# Mutating a minibinder against ferroxidase

The target was a bilaterian ferroxidase, possibly a single domain of the protein, and the binder was a 67-residue minibinder.

Target sequence: MFMIPVQLYEKVCGETMENLCETIEHLLEEKYPSEFDVSLSNGVLTIQLGQYGTYVINKQTPNRQIWLSSPVSGPKRYDYSNGHWVYSHDKTCLDELLSKEFSNILNQSVTIVSLPFCES

Starting design: SLRVYSPGELMFLGVAQRRADILMRKIRNGEDVSKSKRLLRAEYEFVRENFPDYAEGLWQKIKSYLQ

In silico complex, binder last:
């Protein structure tokens, strides 16, 4: 039940959300400028992909987590561990899930990195 | 009156409603519903675990579509 300090959580979660927003916004504007939208407000990152659905990624400070609702794979809660956001059930990283799902949706190889030291 | 959901929590709760709307639309249009049902069940289970008071009302609204 021991959680990381809130100051560390705010820093790494904030960086994650900003990096994801910038990366995904850039990706979509280059190839799909008119139908898709990315917005980050009040700790909620919303990625609207038209007929493919909507991703919601939000900070969840009480749990020191990032919560994801994926239109492909459904909801997951991620914990911060050593430079990564990790889904505890299967140890997969948020970056890996997003990379795989966006690559499939956009039919091209996409690598999404939320923090600069994420393991590969 | 003192329990306030965060903006992120409100968005998450709204996802379950949106998935129910999608399922209803697919049923009406005769589309394949297997993925929509699976996602709605997963979303409901998440809501039940994290927002138990909200989940009860949600279940009553969606259970007939999930069979």
């Amino acid at each position: 039940m021991f959680m990381i300090p809130v100051q560390l959580y705010e820093k790494v979660c904030g960086e994650t959300m900003e990096n994801l927003c910038e990366t995904i916004e850039h990706l979509l504007e280059e190839k799909y400028p008119s139908e898709f939208d990315v917005s980050l407000s009040n700790g909620v990152l919303t990625i609207q992909l038209g007929q493919y659905g909507t991703y919601v990624i939000n900070k969840q400070t009480p749990n020191r987590q990032i919560w994801l609702s994926s239109p492909v794979s459904g909801p997951k809660r991620y914990d911060y561990s050593n430079g990564h956001w990790v889904y505890s059930h299967d140890k997969t990283c948020l970056d890996e899930l997003l990379s795989k799902e966006f690559s499939n949706i956009l039919n091209q190889s996409v690598t999404i990195v939320s923090l600069p030291f994420c393991e590969s | 009156s003192l329990r306030v959901y965060s903006p992120g929590e409100l968005m998450f709760l709204g996802v379950a409603q949106r998935r129910a709307d999608i399922l209803m639309r697919k049923i009406r249009n005769g589309e394949d519903v297997s993925k929509s049902k699976r996602l709605l069940r997963a979303e409901y289970e998440f809501v039940r675990e994290n927002f138990p008071d909200y989940a009860e009302g949600l279940w009553q609204k969606i259970k007939s579509y999930l069979q």

Nothing was measured: every structure was predicted, and every effect came from comparing computed interfaces.

The starting design laid two helices across the target's strands and a neighbouring loop. On binder helix 1, P7 rested on target N42, M11 on V44 and V56, and V15 on V56 and S69, while F12 lay against W67, L68, S69 and P75. Binder E9 hydrogen-bonded to target Q60, and binder R19 to the backbone of S70.

On helix 2, binder E43 touched target P75, and F46 covered W67, P75 and R77. Target R77 also formed a salt bridge with binder E49 and a hydrogen bond with N50. Both N50 and F51, in the binder's following loop, leaned on target W67.

Each candidate was made from the working design, the best so far, and replaced it only if predicted to bind better.

## 1. L39Y

In the L39Y candidate, predicted binding was weaker than in the working design. Binder L39, on helix 2, had only grazed the target loop from S70 to G74. The candidate could not be placed reliably, but the larger tyrosine may have crowded that loop.

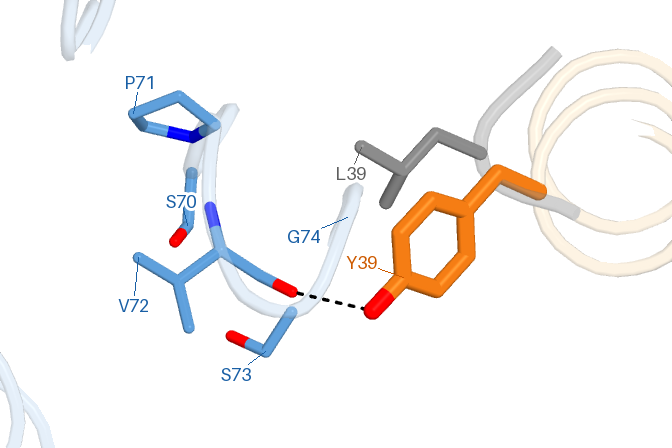
L39Y beside target S70 to G74, with the old side chain gray, the new one orange and target residues blue. Throughout, dashed lines are the polar contacts of just the one model drawn; the discussion ignores those that don't recur across predictions.

## 2. F12L

Against the target, F12L was predicted to perform worse than the working design. The binder's helix 1 phenylalanine had spanned target W67, L68, S69 and P75. No dependable pose emerged with leucine, which is hydrophobic but probably covered this patch less well than a broad, flat ring.

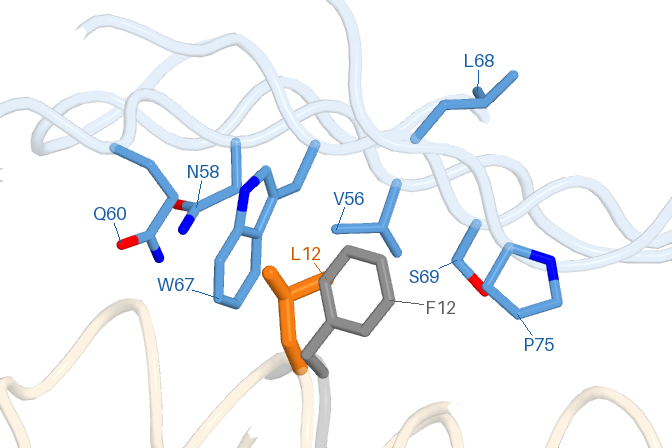
F12L with target residues including W67, L68, S69 and P75.

## 3. R19M

R19M was flagged in the prediction as probably looser than the working design. Binder R19 had donated a hydrogen bond to the backbone of target S70. Methionine's side chain has no such donor, a plausible cause, although the new arrangement was uncertain.

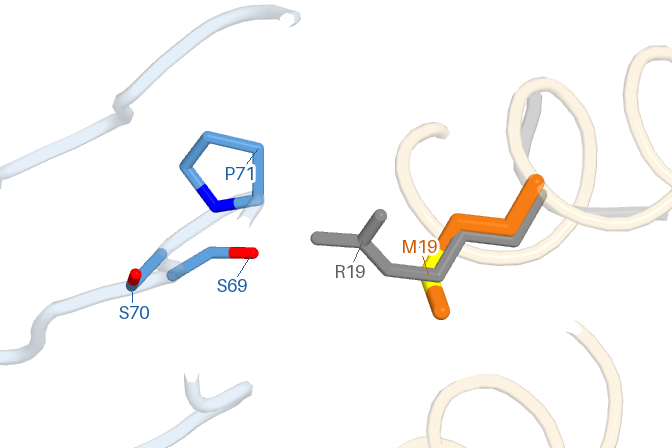
R19M laid onto the earlier pose, near target S69, S70 and P71.

## 4. E9Y

When introduced into the binder, E9Y severely impaired modelled binding. On helix 1, E9 had both lain against target Q60 and hydrogen-bonded to it. A bulky ring may have been unable to reproduce that polar fit, but there was no trustworthy structure to check.

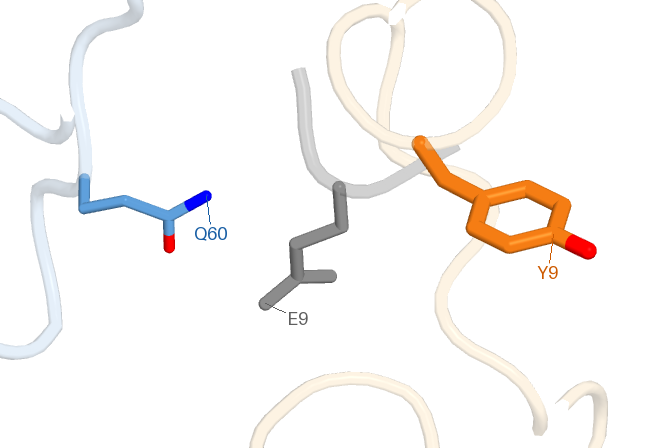
E9Y beside target Q60.

## 5. E49R

With E49R, the computed association was far weaker than in the working design. Binder E49, on helix 2, had been paired with target R77. The candidate's position was unresolved, but the charge reversal presumably turned an attraction into a repulsion.

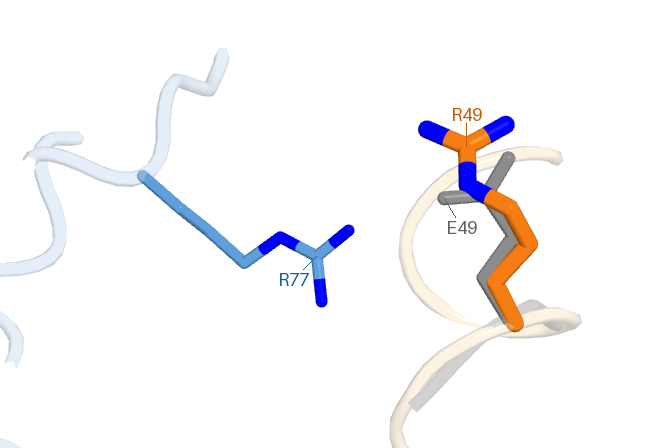
E49R overlaid on the earlier pose, with target R77.

## 6. F46E

The F46E candidate fared worse in the prediction than the working design. Binder F46 had reached from helix 2 onto target W67, P75 and R77. Glutamate could in principle pair with R77, but no convincing complex formed, suggesting that the ring's nonpolar surface mattered more.

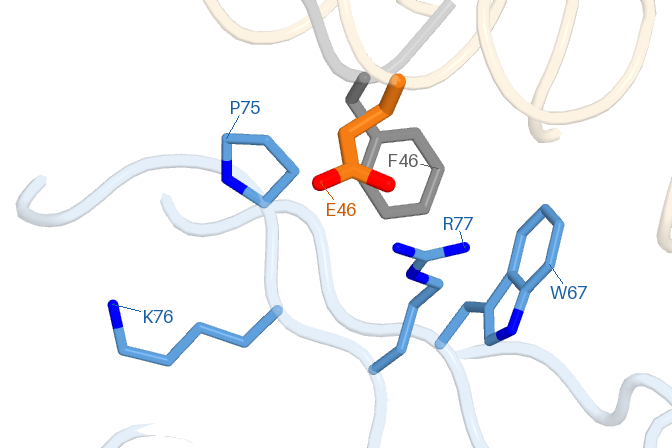
F46E among target W67, P75, K76 and R77.

## 7. M11L and F51W

Together, M11L and F51W were marked as probably binding more loosely in the model. Binder M11 had sat on target V44 and V56, and binder loop residue F51 on target W67. Both mutations kept hydrophobic character while changing shape. Without a reliable pose or separate tests, neither could be blamed individually.

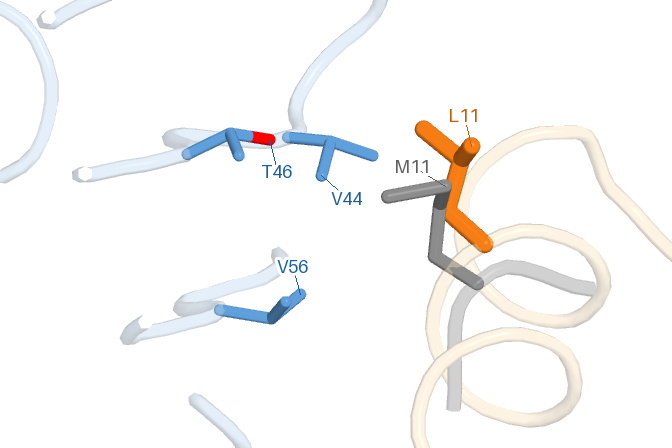
M11L near target V44, T46 and V56.

## 8. E43R

Introducing E43R sharply reduced predicted binding. Binder E43 had rested on target P75 without a salt bridge, and the arginine's contacts could not be established. A long, positive side chain may have been unwelcome near target K76 and R77, though the old contact alone did not explain so large a loss.

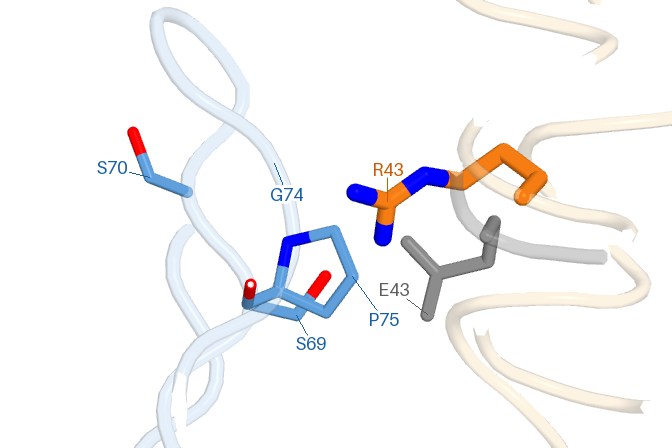
E43R laid onto the earlier pose, beside target S69, S70, G74 and P75.

## 9. V15A and K35R

In the candidate with V15A and K35R, predicted binding was stronger than in the working design. On binder helix 1, alanine only brushed target V56 and S69, where valine had packed. On helix 2, K35 had scarcely reached target P71 and V72, whereas R35 hydrogen-bonded to the V72 backbone. Binder R19 also gained contact with target P71.

Arginine's several donors suit an exposed loop backbone, so the new bond may have outweighed the lost packing, but this comparison did not separate the mutations. Both entered the working design.

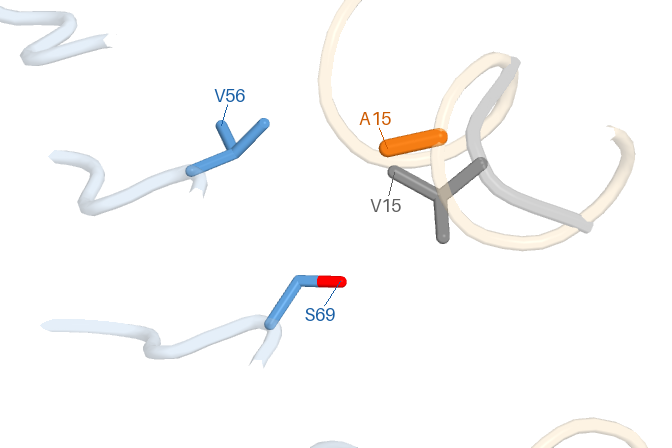
V15A facing target V56 and S69.

## 10. F12R

Against the target, F12R was computed to perform far worse than the working design. Binder F12 had been lying against target N58, W67, L68, S69 and P75. The candidate found no well-defined placement. Putting a charge on this largely nonpolar patch probably added to the cost of losing the ring.

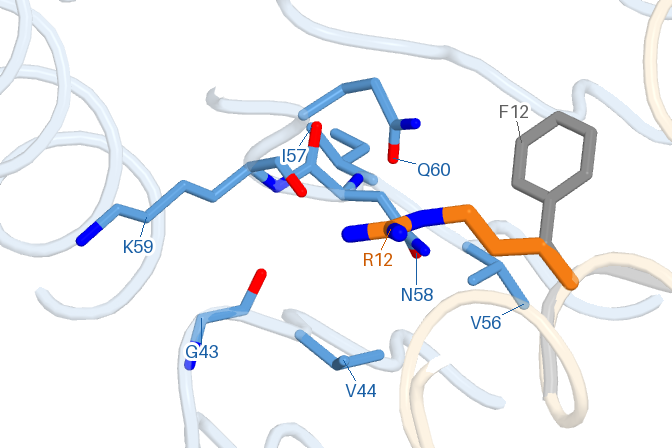
F12R superimposed on the earlier pose, with target G43, V44 and V56 to Q60.

## 11. E9K

The prediction flagged E9K as probably much looser than the working design. Binder E9 had still held its hydrogen bond and packing with target Q60, and where lysine would sit remained unclear. As with tyrosine, losing glutamate's fit or its negative charge could have been responsible.

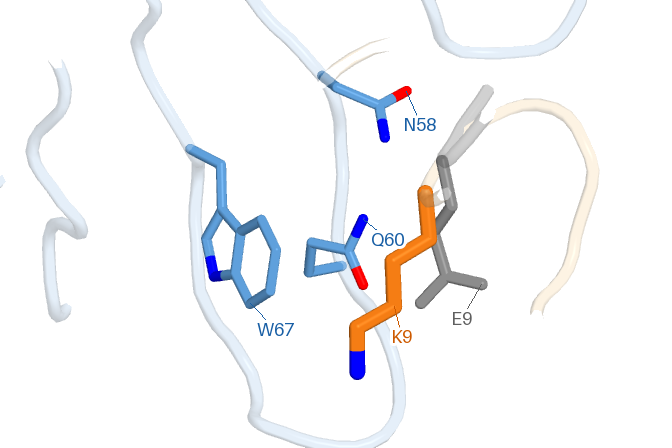
E9K near target N58, Q60 and W67.

## 12. M11I

Placed in the binder, M11I improved predicted binding. Methionine and isoleucine both packed against target V44 from helix 1, so the contacts did not explain the gain. The stiffer, branched isoleucine may have fitted this small hydrophobic surface while giving up less freedom of movement. M11I was carried forward.

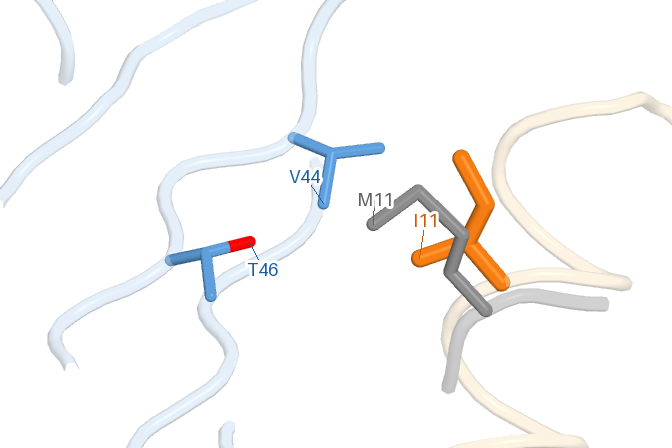
M11I beside target V44 and T46.

## 13. G8N

With G8N, the modelled interaction was weaker than in the working design. This helix 1 position kept its backbone hydrogen bond to target N58, and asparagine added one to the backbone of target N42. Binder N50 also settled against target R77.

However, binder E9 lost its hydrogen bond and packing with target Q60, and A15 came off target V56. Making room for a side chain where glycine had none may have shifted the helix.

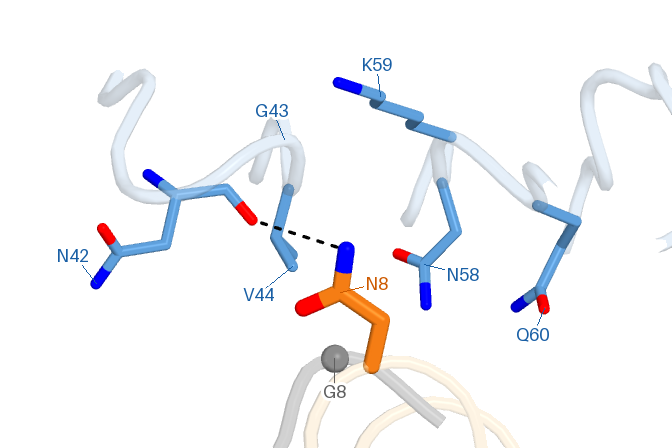
G8N with target N42 to V44 and N58 to Q60.

## 14. E9Q

The E9Q candidate was predicted to do far worse than the working design. Binder Q9 retained a hydrogen bond to target Q60 but no longer packed against it. That modest change hardly explained the size of the drop. Since glutamine is nearly the same shape as glutamate, the missing charge may have contributed.

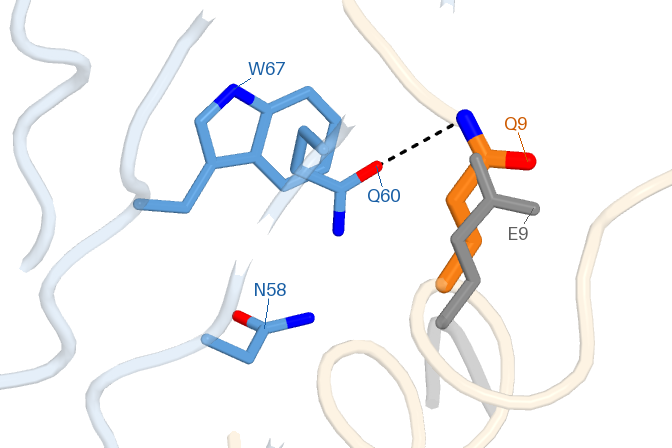
E9Q alongside target N58, Q60 and W67.

## 15. G8N and E9Q

Combining G8N and E9Q gave a candidate flagged as probably far looser in the model. Binder N8 hydrogen-bonded to the backbones of target N42 and K59 and kept its own backbone bond to N58, while binder N50 gained packing on target R77. Binder Q9, however, only skimmed target Q60 and W67. The added bonds evidently did not rescue two mutations that had each been unfavorable alone.

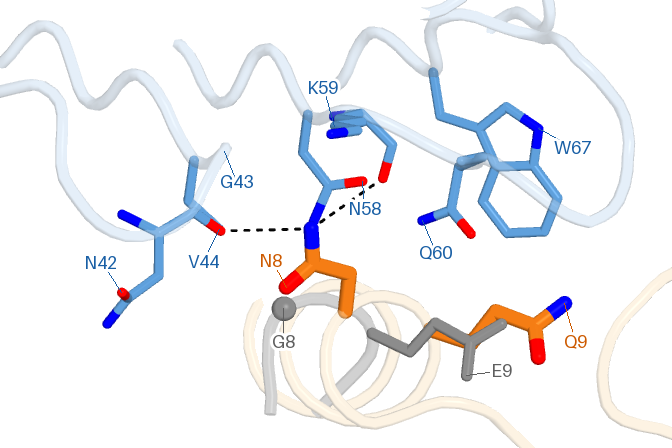
G8N and E9Q with target residues including N42, N58, K59, Q60 and W67.

## 16. E9Q and N50D

Introduced together, E9Q and N50D greatly impaired computed binding. Binder Q9 kept only the hydrogen bond to target Q60. On helix 2, D50 stayed against target W67 and turned the hydrogen bond with R77 into a salt bridge. Binder F46 and E49 also gained contacts with that arginine.

On helix 1, binder R19 exchanged a hydrogen bond to the target backbone at T54 for one at S70, G8 lost its bond to target N58, and A15 left target V56. The gains around R77 apparently could not offset the losses, and with E9Q present the effect of N50D itself stayed unknown.

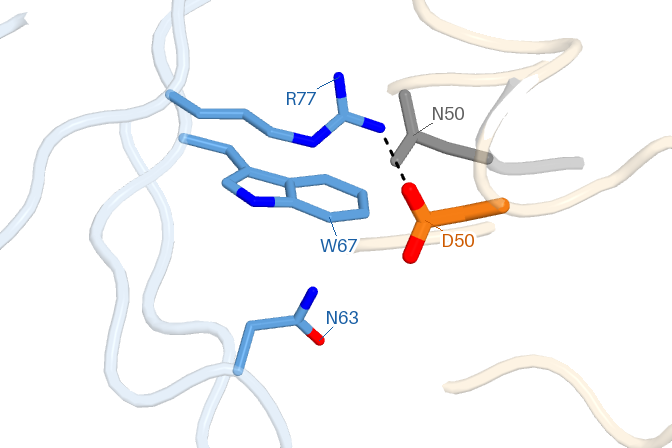
N50D near target N63, W67 and R77.

## 17. E9D and F12N

In the candidate carrying E9D and F12N, expected binding was far weaker than in the working design. Aspartate kept the charge but shortened the binder's reach toward target Q60. Asparagine removed the ring that had covered target N58, W67, L68 and S69. No credible pose was obtained, and either mutation could have caused the decline.

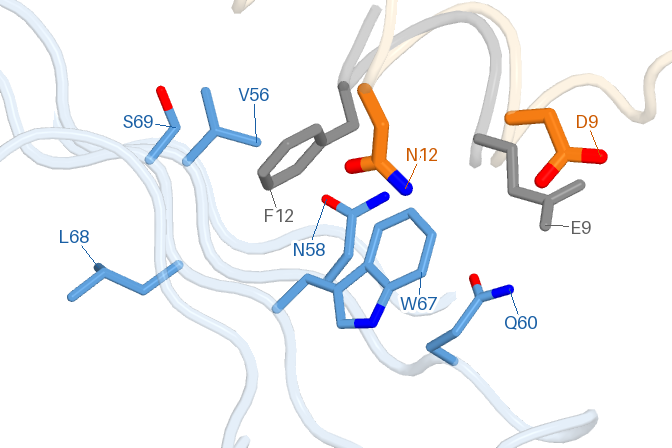
E9D and F12N laid onto the earlier pose, with target V56, N58, Q60 and W67 to S69.

## 18. E9Q and E43Y

Against the target, E9Q with E43Y was predicted to outperform the working design. Where binder E43 had touched only target P75, Y43 lay across S69, G74 and P75 and hydrogen-bonded to S69 and the S70 backbone. Binder Q9 made just glancing contact with target Q60, N63 and W67. The backbone of binder G8 gained a hydrogen bond to target Q60, while R19 lost one to target S69.

Because E9Q alone had been strongly unfavorable in the same background, the gain pointed to E43Y. Tyrosine probably suited the site by offering a ring to the glycine and proline and a hydroxyl to the serines. Both mutations were kept.

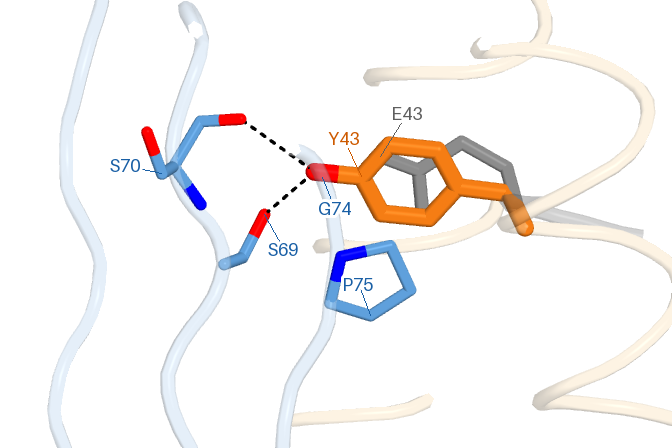
E43Y beside target S69, S70, G74 and P75.

## 19. A15V

A15V was flagged in the prediction as probably tighter than the working design. The restored binder valine packed against target V56, as alanine had in this background. Binder R19 lost its contact with target P71, and Y43 its bond to the target S70 backbone, so the contacts offered no clear explanation. Valine may simply have buried more nonpolar surface.

The mutation was kept. It also suggested that K35R had driven the gain in candidate 9, although the background had since changed.

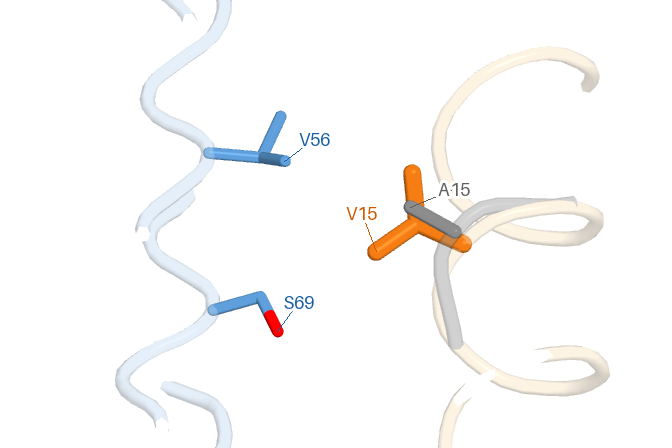
A15V facing target V56 and S69.

## The final design

Candidate 19 was the best overall, differing from the start by E9Q, M11I, K35R and E43Y. Its interface was modelled with confidence, and its predicted binding was far better than the starting design's.

Final sequence: SLRVYSPGQLIFLGVAQRRADILMRKIRNGEDVSRSKRLLRAYYEFVRENFPDYAEGLWQKIKSYLQ

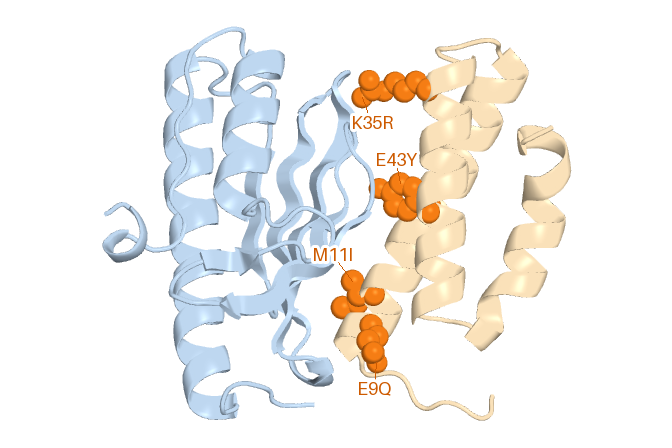
The whole final complex, with the target pale blue, the binder pale orange and side chains that differ from the start as orange spheres.

## What this target wants from a binder

The predictions favored aromatic cover over the target surface around W67 and P75, supplied by binder F12, Y43, F46 and F51. Tyrosine at 43 added a hydrogen bond to target S69. Beside this core they favored branched hydrophobic residues, with binder I11 on target V44 and V15 on V56.

Around the edges, the favored designs used binder R35 to reach the target V72 backbone and N50 to engage R77, and they retained R19 and E49. Glycine at binder position 8 allowed backbone hydrogen bonds to target N58 and Q60. At position 9, glutamate beat every single replacement tried, and glutamine advanced only alongside Y43.

The predictions disfavored positive charge at binder positions 9, 12, 43 and 49, removal of the rings at 12 and 46, methionine at 19, and added bulk at 8, 9 and 39. Extra polar contacts brought no predicted benefit in candidates where helix 1 also lost its packing on target V56 or its glycine at position 8.